Target, a cupin type-2 domain-containing protein from Alphaproteobacteria (residues unprefixed): MAFAGFMDQFPALDFPIPQSVVTTRAIASDAGLVVFFTFHEDFELPAHVHKGQWGSVISGQIELTIDGKTATYGPGDDYDIPSGTSHSVKVTAGTRAVDVFEESDRYGLKA

Starting antibody Fv (heavy chain H: and light chain L:, each numbered sequentially): VH: DVQLQESGPSLVKPSQTLSLTCSVTGDTRSYIRRSWIRKFPGNRLEYMGYVSGSGSTDYNPSLKSRISITRDTSKNQYYLDLNSVTTEDTATYYCANGRPKYWGQGTLVTVSA VL: DIVLTQSPATLSVTPGNSVSLSCRASQSIFFEFHWYQQKSHESPRLLIKFISQLESGIPSRFSGSGSGTDFTLSINSVETEDFGMYFCQQSEGEPYTFGGGTKLEIK

Folding the sequences together gives this model.
């Protein structure tokens, strides 16, 4: 199941991952950054650190390691990654998720 | 087009506060990170810090309590204050957006008695 | 801090020849690694973002490569307009840091 078509009006993230791997739609404001992810292929992001992030799995599965502790998240589960906490992620193809970043320009947006 | 322009004094005496203004045109997005970067004699670049869209700041530890970056969204401007300057703060100061992507033209600030 | 070490400090080249500039990071960088050019009397200009993505308006003779801790900027058939300073930069870990620069000059 895809996100609603009117959401295609939101800009994509400006980052190097090809759209064949992940499609993004994003909303940025002074309060933060909201990103809707659609993963078309399995995806991994190695351990990294940034300001706060909250997310929720809409469909599929995310394996998330937060501060060395690994758990698997499915539809309806959410995760809270406190600012400054090391984390890595493995995402299964077909996964959709919404993530909210405390930092408004955690990622840039395409025009 | 996005354009950034630094303004302020070109000469500051030791122990004073260096104060610069960045004026941004062509981009009214308040959520974009606003940063200051300086280039020392000898071509060394230092990322000084930023103020975020939410108003939070992150400063290079090398500058600790001496630096303040603030903004005035209504004027599309943001500011650098660097306290207690010494001759080692002599540099060309750039304002920049992103991490960075857009740079101002730079303004040389000399710290001397 | 993530330290970026550029080598060589100065690279002399005859126009028409190709060169490679090196940047080594003290910690692995996944993708937020960029290259800037600064010509005399100009502001820095973004050349390549995310290791290998050429910025709009940058000639195709420039290319970037690398992974982990080792990154390279390549210039095929250097032109006279290419002389100046080149800086690598990372925006993956705070504070963001720059390399010490490589001066590309005419041989």
């Amino acid at each position: 199941m895809a996100f609603a078509g009117f959401m295609d009006q939101f800009p994509a993230l400006d980052f190097p991952i090809p759209q064949s791997v992940v499609t993004t739609r994003a909303i940025a404001s002074d309060a933060g950054l909201v990103v809707f992810f659609t993963f078309h292929e399995d995806f991994e992001l190695p351990a990294h650190v940034h300001k706060g992030q909250w997310g929720s799995v809409i469909s599929g599965q995310i394996e998330l390691t937060i501060d060395g502790k690994t758990a698997t998240y499915g539809p309806g589960d959410d995760y809270d990654i406190p600012s400054g906490t090391s984390h890595s992620v493995k995402v299964t193809a077909g996964t959709r998720a919404v993530d909210v970043f405390e930092e408004s320009d955690r990622y840039g947006l395409k025009a | 087009d996005v354009q950034l322009q630094e303004s302020g004094p070109s000469l500051v005496k030791p122990s004073q506060t260096l104060s610069l203004t960045c004026s941004v045109t062509g981009d009214t997005r308040s959520y974009i990170r606003r940063s200051w970067i300086r280039k020392f004699p000898g071509n060394r670049l230092e990322y000084m810090g930023y103020v975020s869209g939410s108003g939070s700041t992150d400063y290079n530890p090398s500058l600790k309590s001496r630096i303040s970056i603030t903004r005035d969204t209504s004027k599309n401007q943001y500011y650098l204050d660097l306290n207690s300057v010494t001759t080692e703060d002599t540099a060309t100061y750039y304002c920049a957006n992103g991490r960075p992507k857009y740079w101002g033209q730079g303004t040389l600030v000399t710290v001397s008695a | 801090d993530i330290v970026l070490t550029q080598s060589p400090a100065t690279l002399s080249v005859t126009p028409g020849n190709s060169v490679s500039l090196s940047c080594r990071a003290s910690q692995s960088i996944f993708f937020e690694f960029h290259w800037y050019q600064q010509k005399s009397h100009e502001s820095p200009r973004l050349l390549i973002k995310f290791i290998s993505q050429l910025e709009s308006g940058i000639p195709s003779r420039f290319s970037g490569s690398g992974s982990g801790t080792d990154f390279t900027l390549s210039i095929n058939s250097v032109e006279t307009e290419d002389f100046g300073m080149y800086f690598c930069q990372q925006s993956e870990g705070e504070p963001y840091t720059f390399g010490g620069g490589t001066k590309l000059e005419i041989k």

All structures and effects on binding described here came from computation, not from experiment.

## Step 1: H:54 and L:53

H:S54N with L:Q53R was predicted to strengthen binding, and the pair became the template. In CDR-L2, L:Gln53 had rested against Pro16, whereas arginine formed a salt bridge with Asp14 and a hydrogen bond to the Phe15 backbone. In CDR-H2, H:Asn54 kept serine's main-chain hydrogen bond with Asp30 and also reached the Glu102 backbone. Pairing a cation with Asp14 plausibly helped, though either mutation could have contributed.

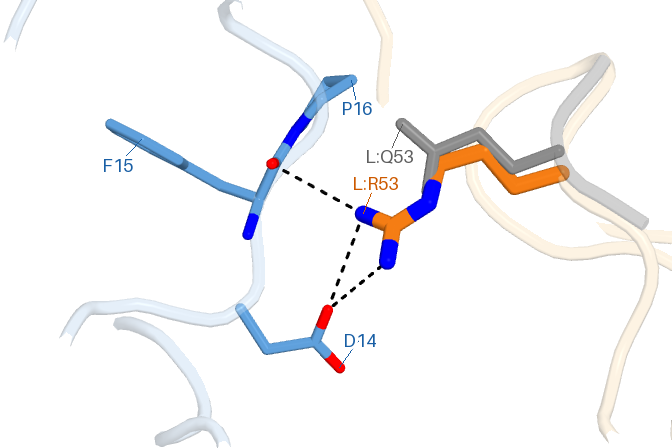
L:Q53R beside Asp14, Phe15 and Pro16, with the old side chain gray, the new one orange and target residues blue. These views use one predicted model apiece and draw its polar contacts as dashes; the text goes by what most predictions agree on, which may be fewer bonds.

## Step 2: CDR-H1 and CDR-L1

The combination of H:S30G, H:Y31F and L:F31S ranked worse than the template. Glycine gave up the hydrogen bond from H:Ser30 to Asp30. H:Phe31 still lay against Ala28 and Ser29, but lacked tyrosine's contact with Ser104 and its backbone hydrogen bond to Asp30. L:Ser31 met Pro16 with a much smaller side chain. Weaker anchoring at Asp30 was one likely cost.

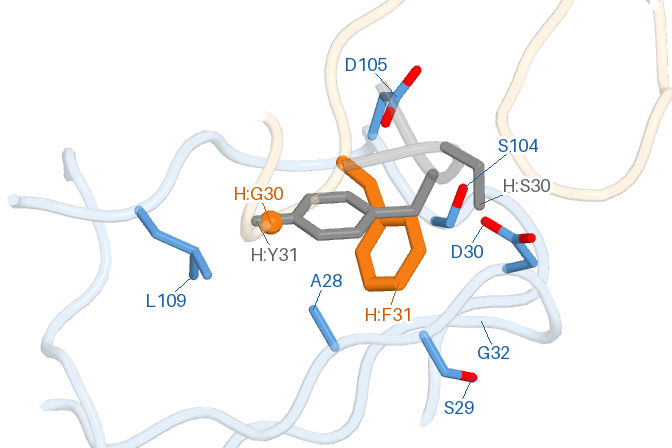
H:Y31F and H:S30G near Ala28, Ser29, Asp30 and Ser104.

## Step 3: H:54 and H:99

H:N54Y and H:R99Y together were predicted to bind far worse. H:Asn54 had bonded to the main chain of Asp30 and Glu102, and H:Arg99, in CDR-H3, to that of Asp105 and Arg106. The variant could not be placed reliably on the target, so what either tyrosine did remained unknown.

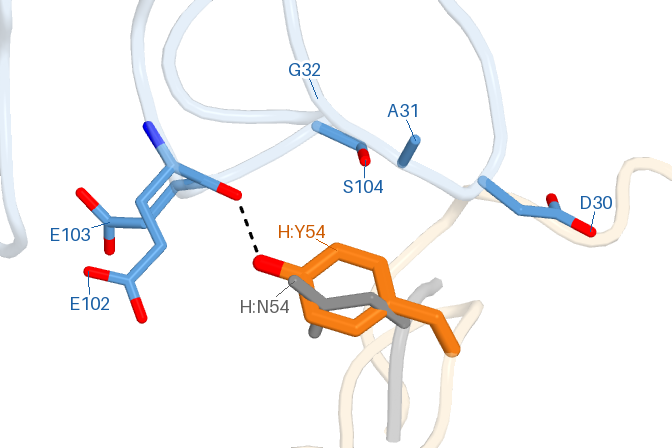
H:N54Y near Asp30, Glu102 and Glu103.

## Step 4: H:30, H:53 and L:50

A large drop in affinity was expected from H:S30Q, H:G53L and L:F50W, and no dependable model of the complex emerged. All three added bulk: at the hydrogen bond to Asp30, at a glycine skirting Asp30 and Ser104, and at the ring covering Asp14, Phe15 and Pro16. Crowding was a possible but unconfirmed cause.

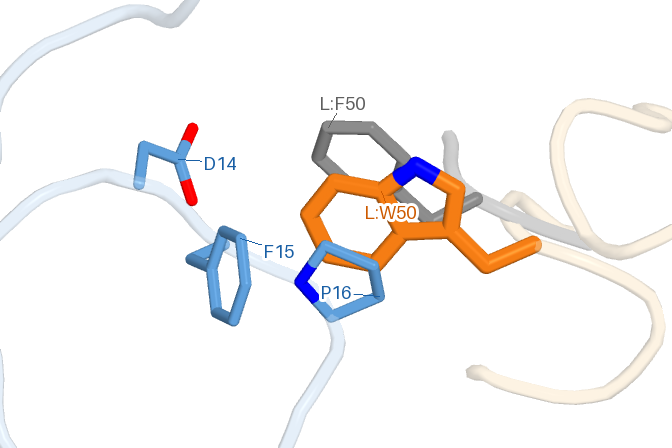
L:F50W beside Asp14, Phe15 and Pro16.

## Step 5: H:54 and H:99 again

Pairing H:N54Y with H:R99N also ranked far worse, with the binding mode unresolved. The tyrosine shared with step 3 came under suspicion, but both variants also removed the long cation that bonded to the Asp105 and Arg106 backbone.

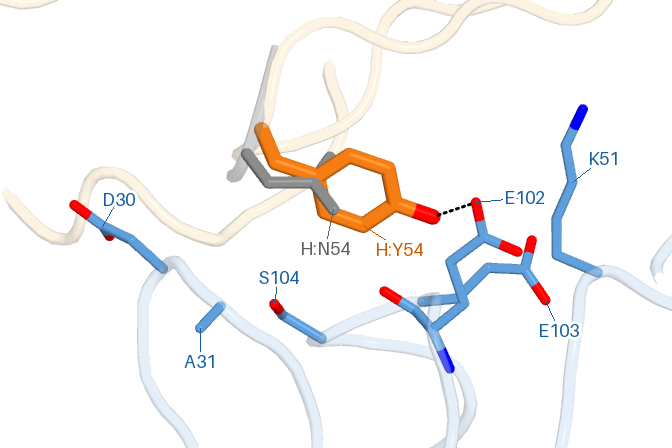
H:N54Y with Asp30, Lys51, Glu102 and Ser104.

## Step 6: Arginines for aromatics

H:Y50R, L:F30R and L:F50R were predicted to diminish binding sharply. H:Tyr50 had touched Lys51 and hydrogen-bonded to Glu103, L:Phe30 had covered Leu45 and Pro46, and L:Phe50 had lain over Asp14 to Pro16. The new orientation was too uncertain to interpret, although charged side chains would generally suit those leucine and proline surfaces poorly.

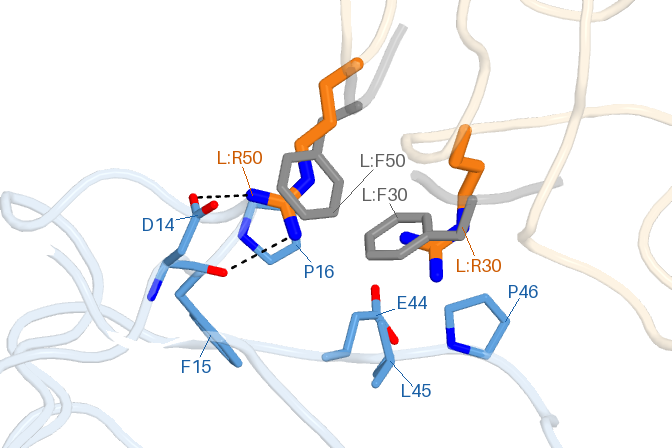
L:F50R and L:F30R near Asp14, Phe15, Pro16, Leu45 and Pro46.

## Step 7: H:30, H:99 and L:96

H:S30T, H:R99K and L:Y96F were expected to enhance affinity, and all three entered the template. Threonine preserved the hydroxyl's hydrogen bond to Asp30. Lysine, like arginine, bonded to the Arg106 backbone despite the nearby positive charge; its bond to the Asp105 backbone appeared only in later models. L:96, in CDR-L3, made no lasting contact as either residue. The contacts did not explain the gain.

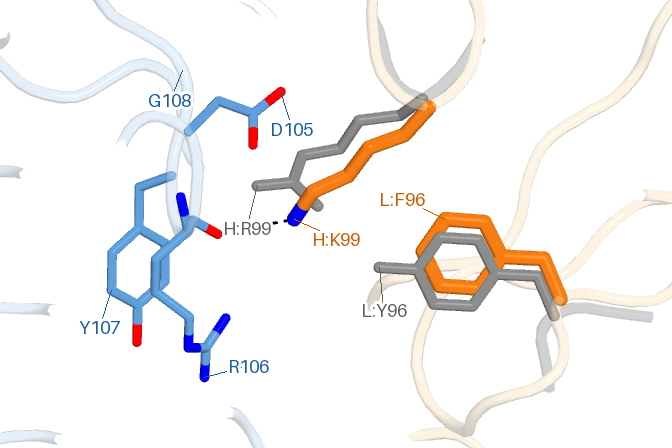
H:R99K and L:Y96F with Asp105, Arg106 and Tyr107.

## Step 8: H:57, H:101 and L:93

With H:T57S, H:K101E and L:G93A, the design ranked better and became the new template. None of the new residues held a contact with the target, and H:Thr57 had only grazed Lys51. Elsewhere, H:Asp58 gained a salt bridge to Lys51, H:Tyr50 left Glu103, and L:Glu94 came near the like-charged Glu103. Any benefit was probably indirect, perhaps through that new salt bridge.

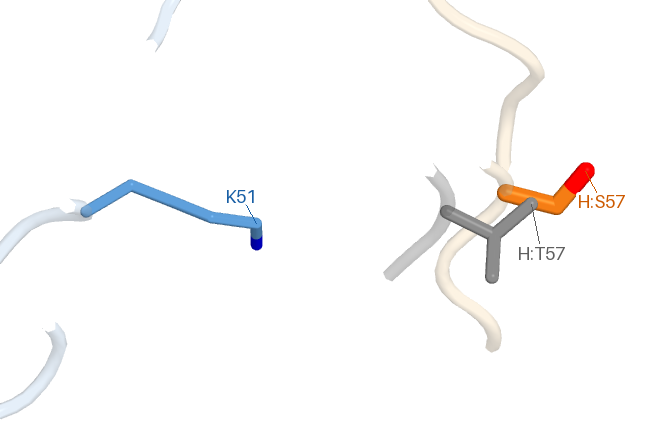
H:T57S beside Lys51.

## Step 9: Serines in CDR-H1 and CDR-H2

H:T30S, H:G53S and H:N54S left predicted binding about the same, so the template stayed. H:Ser30 retained the bond to Asp30, and H:Ser53 added hydrogen bonds to Ser104 and the Asp30 backbone. H:Ser54, however, lost the main-chain bond with Asp30, which serine had made in the starting design. Gains and losses may have cancelled.

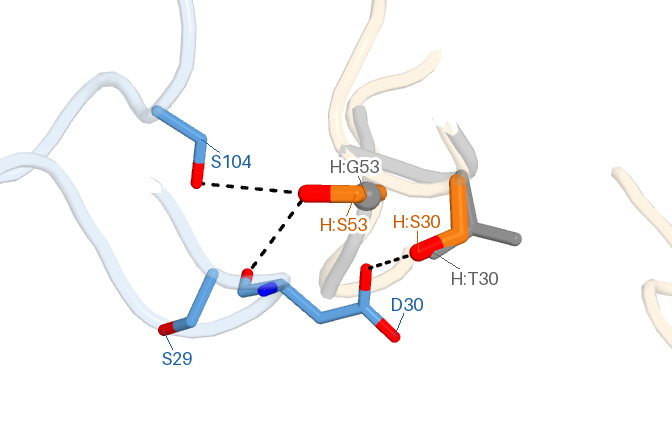
H:G53S and H:T30S near Ser29, Asp30 and Ser104.

## Step 10: H:50 and CDR-L2

Binding was predicted to weaken greatly with H:Y50R, L:F50L and L:R53N. H:Arg50 traded tyrosine's hydrogen bond to Lys51 for a salt bridge with Glu103. L:Leu50 no longer reached Phe15, and the neutral L:Asn53 could not keep the salt bridge to Asp14. The new heavy-chain ion pair apparently did not offset these losses.

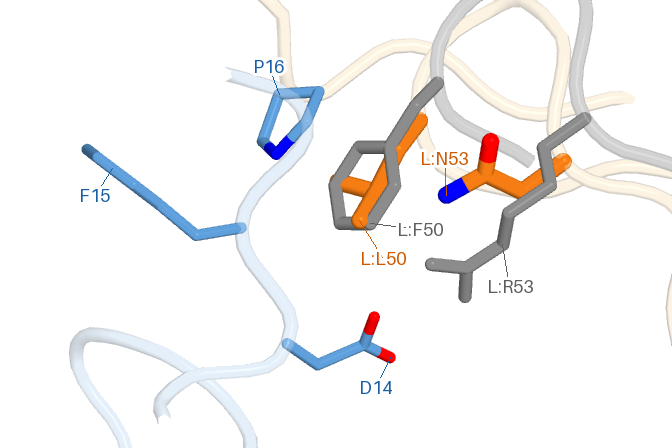
L:F50L and L:R53N beside Asp14, Phe15 and Pro16.

## Step 11: L:30 and L:94

L:F30Q plus L:E94F was predicted to bind worse. Glutamine kept the contact with Pro46 but not Leu45, which L:Phe31 picked up while leaving Phe15. L:Phe94 removed the negative charge near Glu103 without finding a partner. Relieving that repulsion seemed insufficient against poorer hydrophobic coverage and the loss of hydrogen bonds from H:Tyr50 and H:Lys99, even with new ones from CDR-H2 serines.

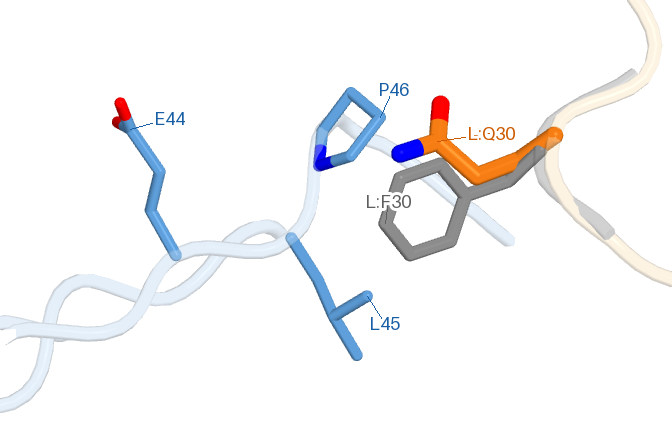
L:F30Q near Glu44, Leu45 and Pro46.

## Step 12: H:33 and CDR-L1

The set H:R33W, L:F30W and L:F31R ranked far worse. H:Trp33 still touched Glu103 and Asp105 and hydrogen-bonded to them, but could not replace arginine's salt bridges. L:Trp30 spread onto Pro16, Ile17 and Phe43, while L:Arg31 lost Phe15. The wider contact did not rescue the design, possibly because the acidic pair had lost its counter-charge.

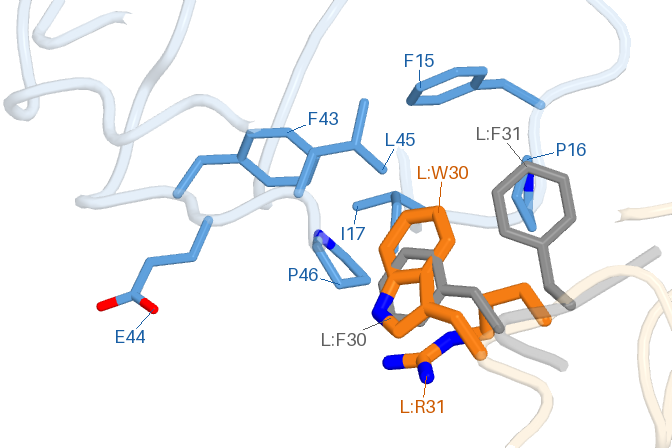
L:F30W and L:F31R among Phe15, Pro16, Ile17, Phe43, Leu45 and Pro46.

## Step 13: H:98, L:31 and L:50

H:G98F, L:F31L and L:F50Y were expected to reduce affinity substantially. L:Leu31 and L:Tyr50 each held on to Pro16 alone, leaving Phe15 without either ring. H:Phe98 pressed against Asp105, which glycine had only brushed, and hydrogen bonds from H:Lys99 to Asp105 and H:Asn54 to Asp30 disappeared. Both chains lost contacts, so the cause could not be narrowed down.

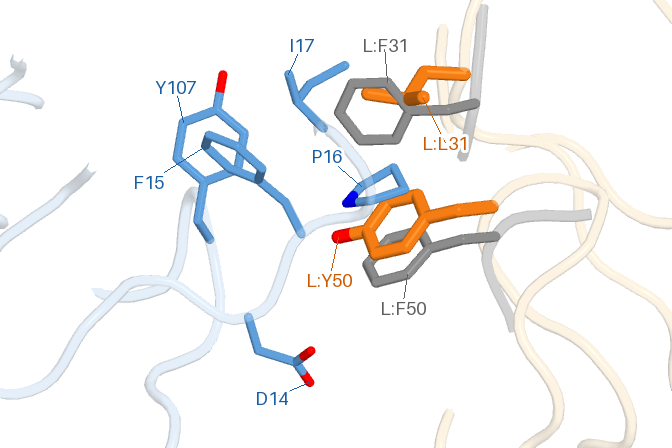
L:F50Y and L:F31L near Asp14, Phe15, Pro16 and Ile17.

## Step 14: CDR-H2 and L:50

Much weaker binding was predicted for H:G53F, H:D58S and L:F50N. H:Phe53 leaned on Asp30, while H:Tyr31 lost its backbone bond to that residue, suggesting crowding. H:Ser58 gave up the salt bridge to Lys51. The small, polar L:Asn50 only skimmed Asp14 and Pro16, where phenylalanine had offered a broad nonpolar face.

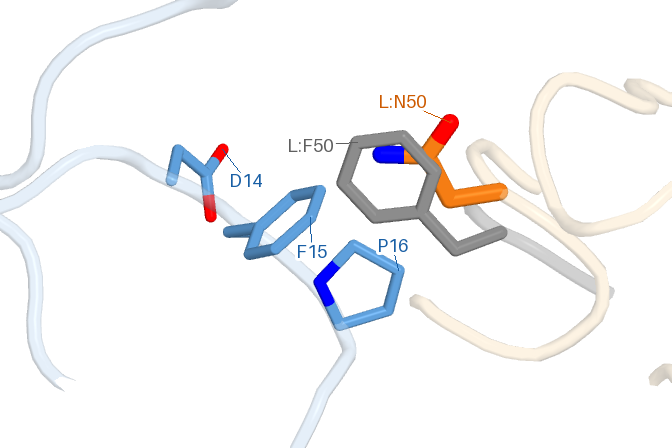
L:F50N beside Asp14, Phe15 and Pro16.

## Step 15: H:33 and L:50

H:R33P combined with L:F50L ranked far worse and yielded no trustworthy placement. Proline has neither the charge that paired with Glu103 and Asp105 nor a backbone NH to donate. Leucine again replaced the ring over Asp14 to Pro16, so proline could not be blamed alone.

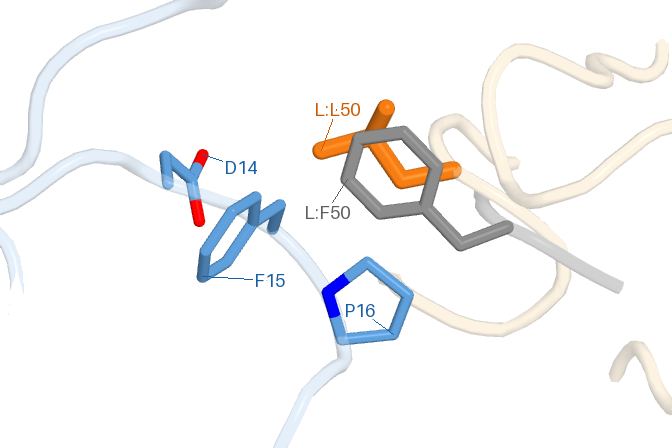
L:F50L near Asp14, Phe15 and Pro16.

## Step 16: CDR-L1 and CDR-L2

L:F30V, L:F31Y and L:R53G were predicted to diminish binding markedly. Valine reached Pro46 but not Leu45. L:Tyr31 kept Pro16 and exchanged Phe15 for Ile17 and Leu45, while glycine abolished the salt bridge from L:53 to Asp14. As in step 10, a looser hold on Asp14 and Phe15 may have contributed.

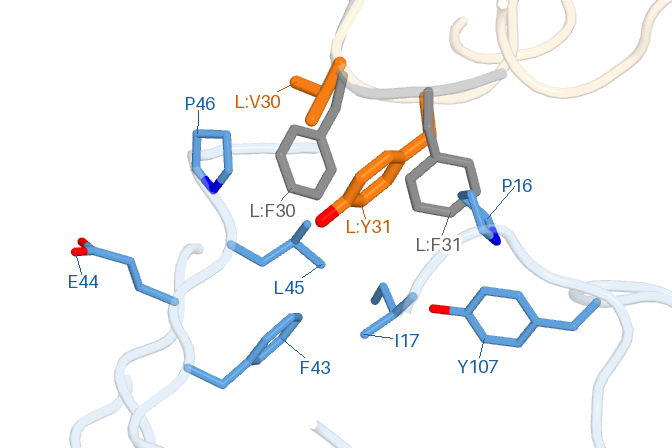
L:F31Y and L:F30V near Pro16, Ile17, Leu45 and Pro46.

## Step 17: H:31, L:30 and L:94

The variant with H:Y31R, L:F30G and L:E94L was predicted to bind far worse. The Fv shifted on the target. H:Arg31 bonded to the backbone of Ser104 and Tyr107 instead of Asp30, and H:Arg33 lost its salt bridge with Asp105. L:Gly30 left Leu45 and Pro46 almost uncovered, and L:Leu94 shed the charge near Glu103 but made no stable contact. The shift probably cost more than the new bonds returned.

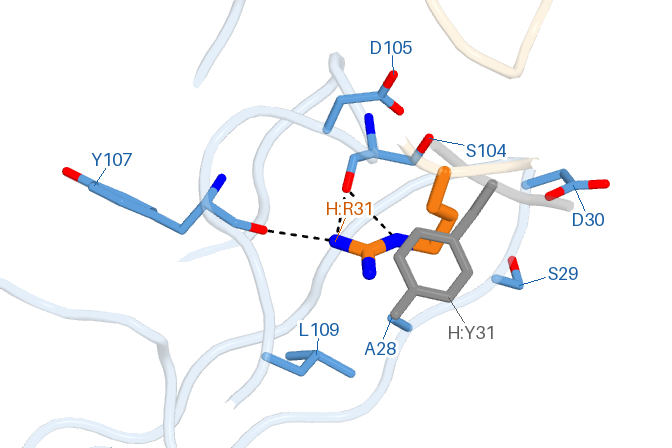
H:Y31R with Ala28, Ser29, Asp30, Ser104 and Tyr107.

## Step 18: H:31, H:53 and H:58

H:Y31R, H:G53S and H:D58N ranked far below the template. H:Arg31 again swapped the Asp30 bond for Ser104 and Tyr107, and H:Ser53 bonded to Asp30, Ser104 and Asp105. Meanwhile, H:Asn58 lost the salt bridge to Lys51, and H:Lys99 let go of the Asp105 and Arg106 backbone. Since H:Ser53 had been tolerated in step 9, the other two mutations were the likelier causes.

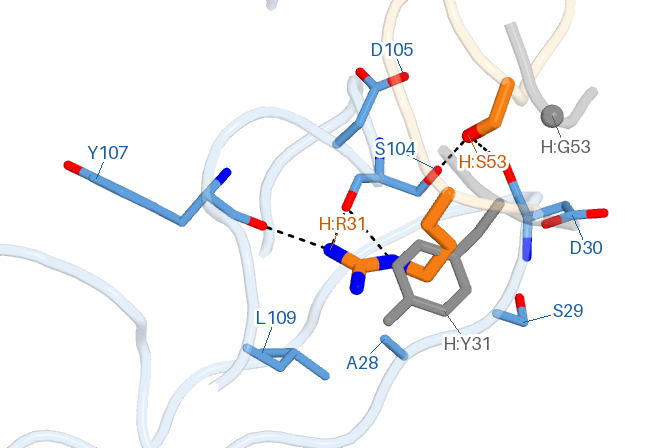
H:Y31R and H:G53S near Asp30, Ser104, Asp105 and Tyr107.

## The final design and the target's preferences

The best design was the template from step 8: VH: DVQLQESGPSLVKPSQTLSLTCSVTGDTRTYIRRSWIRKFPGNRLEYMGYVSGNGSSDYNPSLKSRISITRDTSKNQYYLDLNSVTTEDTATYYCANGKPEYWGQGTLVTVSA VL: DIVLTQSPATLSVTPGNSVSLSCRASQSIFFEFHWYQQKSHESPRLLIKFISRLESGIPSRFSGSGSGTDFTLSINSVETEDFGMYFCQQSEAEPFTFGGGTKLEIK

It carried H:S30T, H:S54N, H:T57S, H:R99K, H:K101E, L:Q53R, L:G93A and L:Y96F. It ranked far better than the start, and its interface was predicted with confidence.

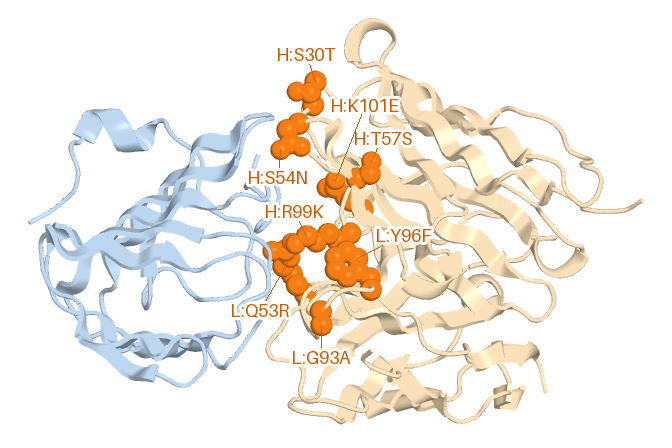
The whole final complex, with the target pale blue, the binder pale orange and side chains that differ from the start as orange spheres.

Because mutations always came in groups, the preferences at single positions remained inferences. On the light chain, the predictions favored phenylalanines over the target's nonpolar patches: L:Phe30 on Leu45 and Pro46, and L:Phe31 and L:Phe50 on Phe15 and Pro16. Every variant that replaced one ranked worse, even with another aromatic. Charged partners completed this side, with L:Lys49 and L:Arg53 at Asp14 and L:Glu32 at Arg106.

On the heavy chain, the predictions favored arginine at H:33 for Glu103 and Asp105, a long cation at H:99 for the Asp105 and Arg106 backbone, and H:Asp58 with H:Tyr50 for Lys51. Around Asp30, they favored a small hydroxyl residue at H:30, tyrosine at H:31, glycine or serine at H:53, and asparagine or serine at H:54.

The predictions argued against bulk at H:53 and H:54, against replacing L:Glu94 with a hydrophobe while shrinking L:Phe30, and against giving up established salt bridges or phenylalanine contacts for new interactions elsewhere.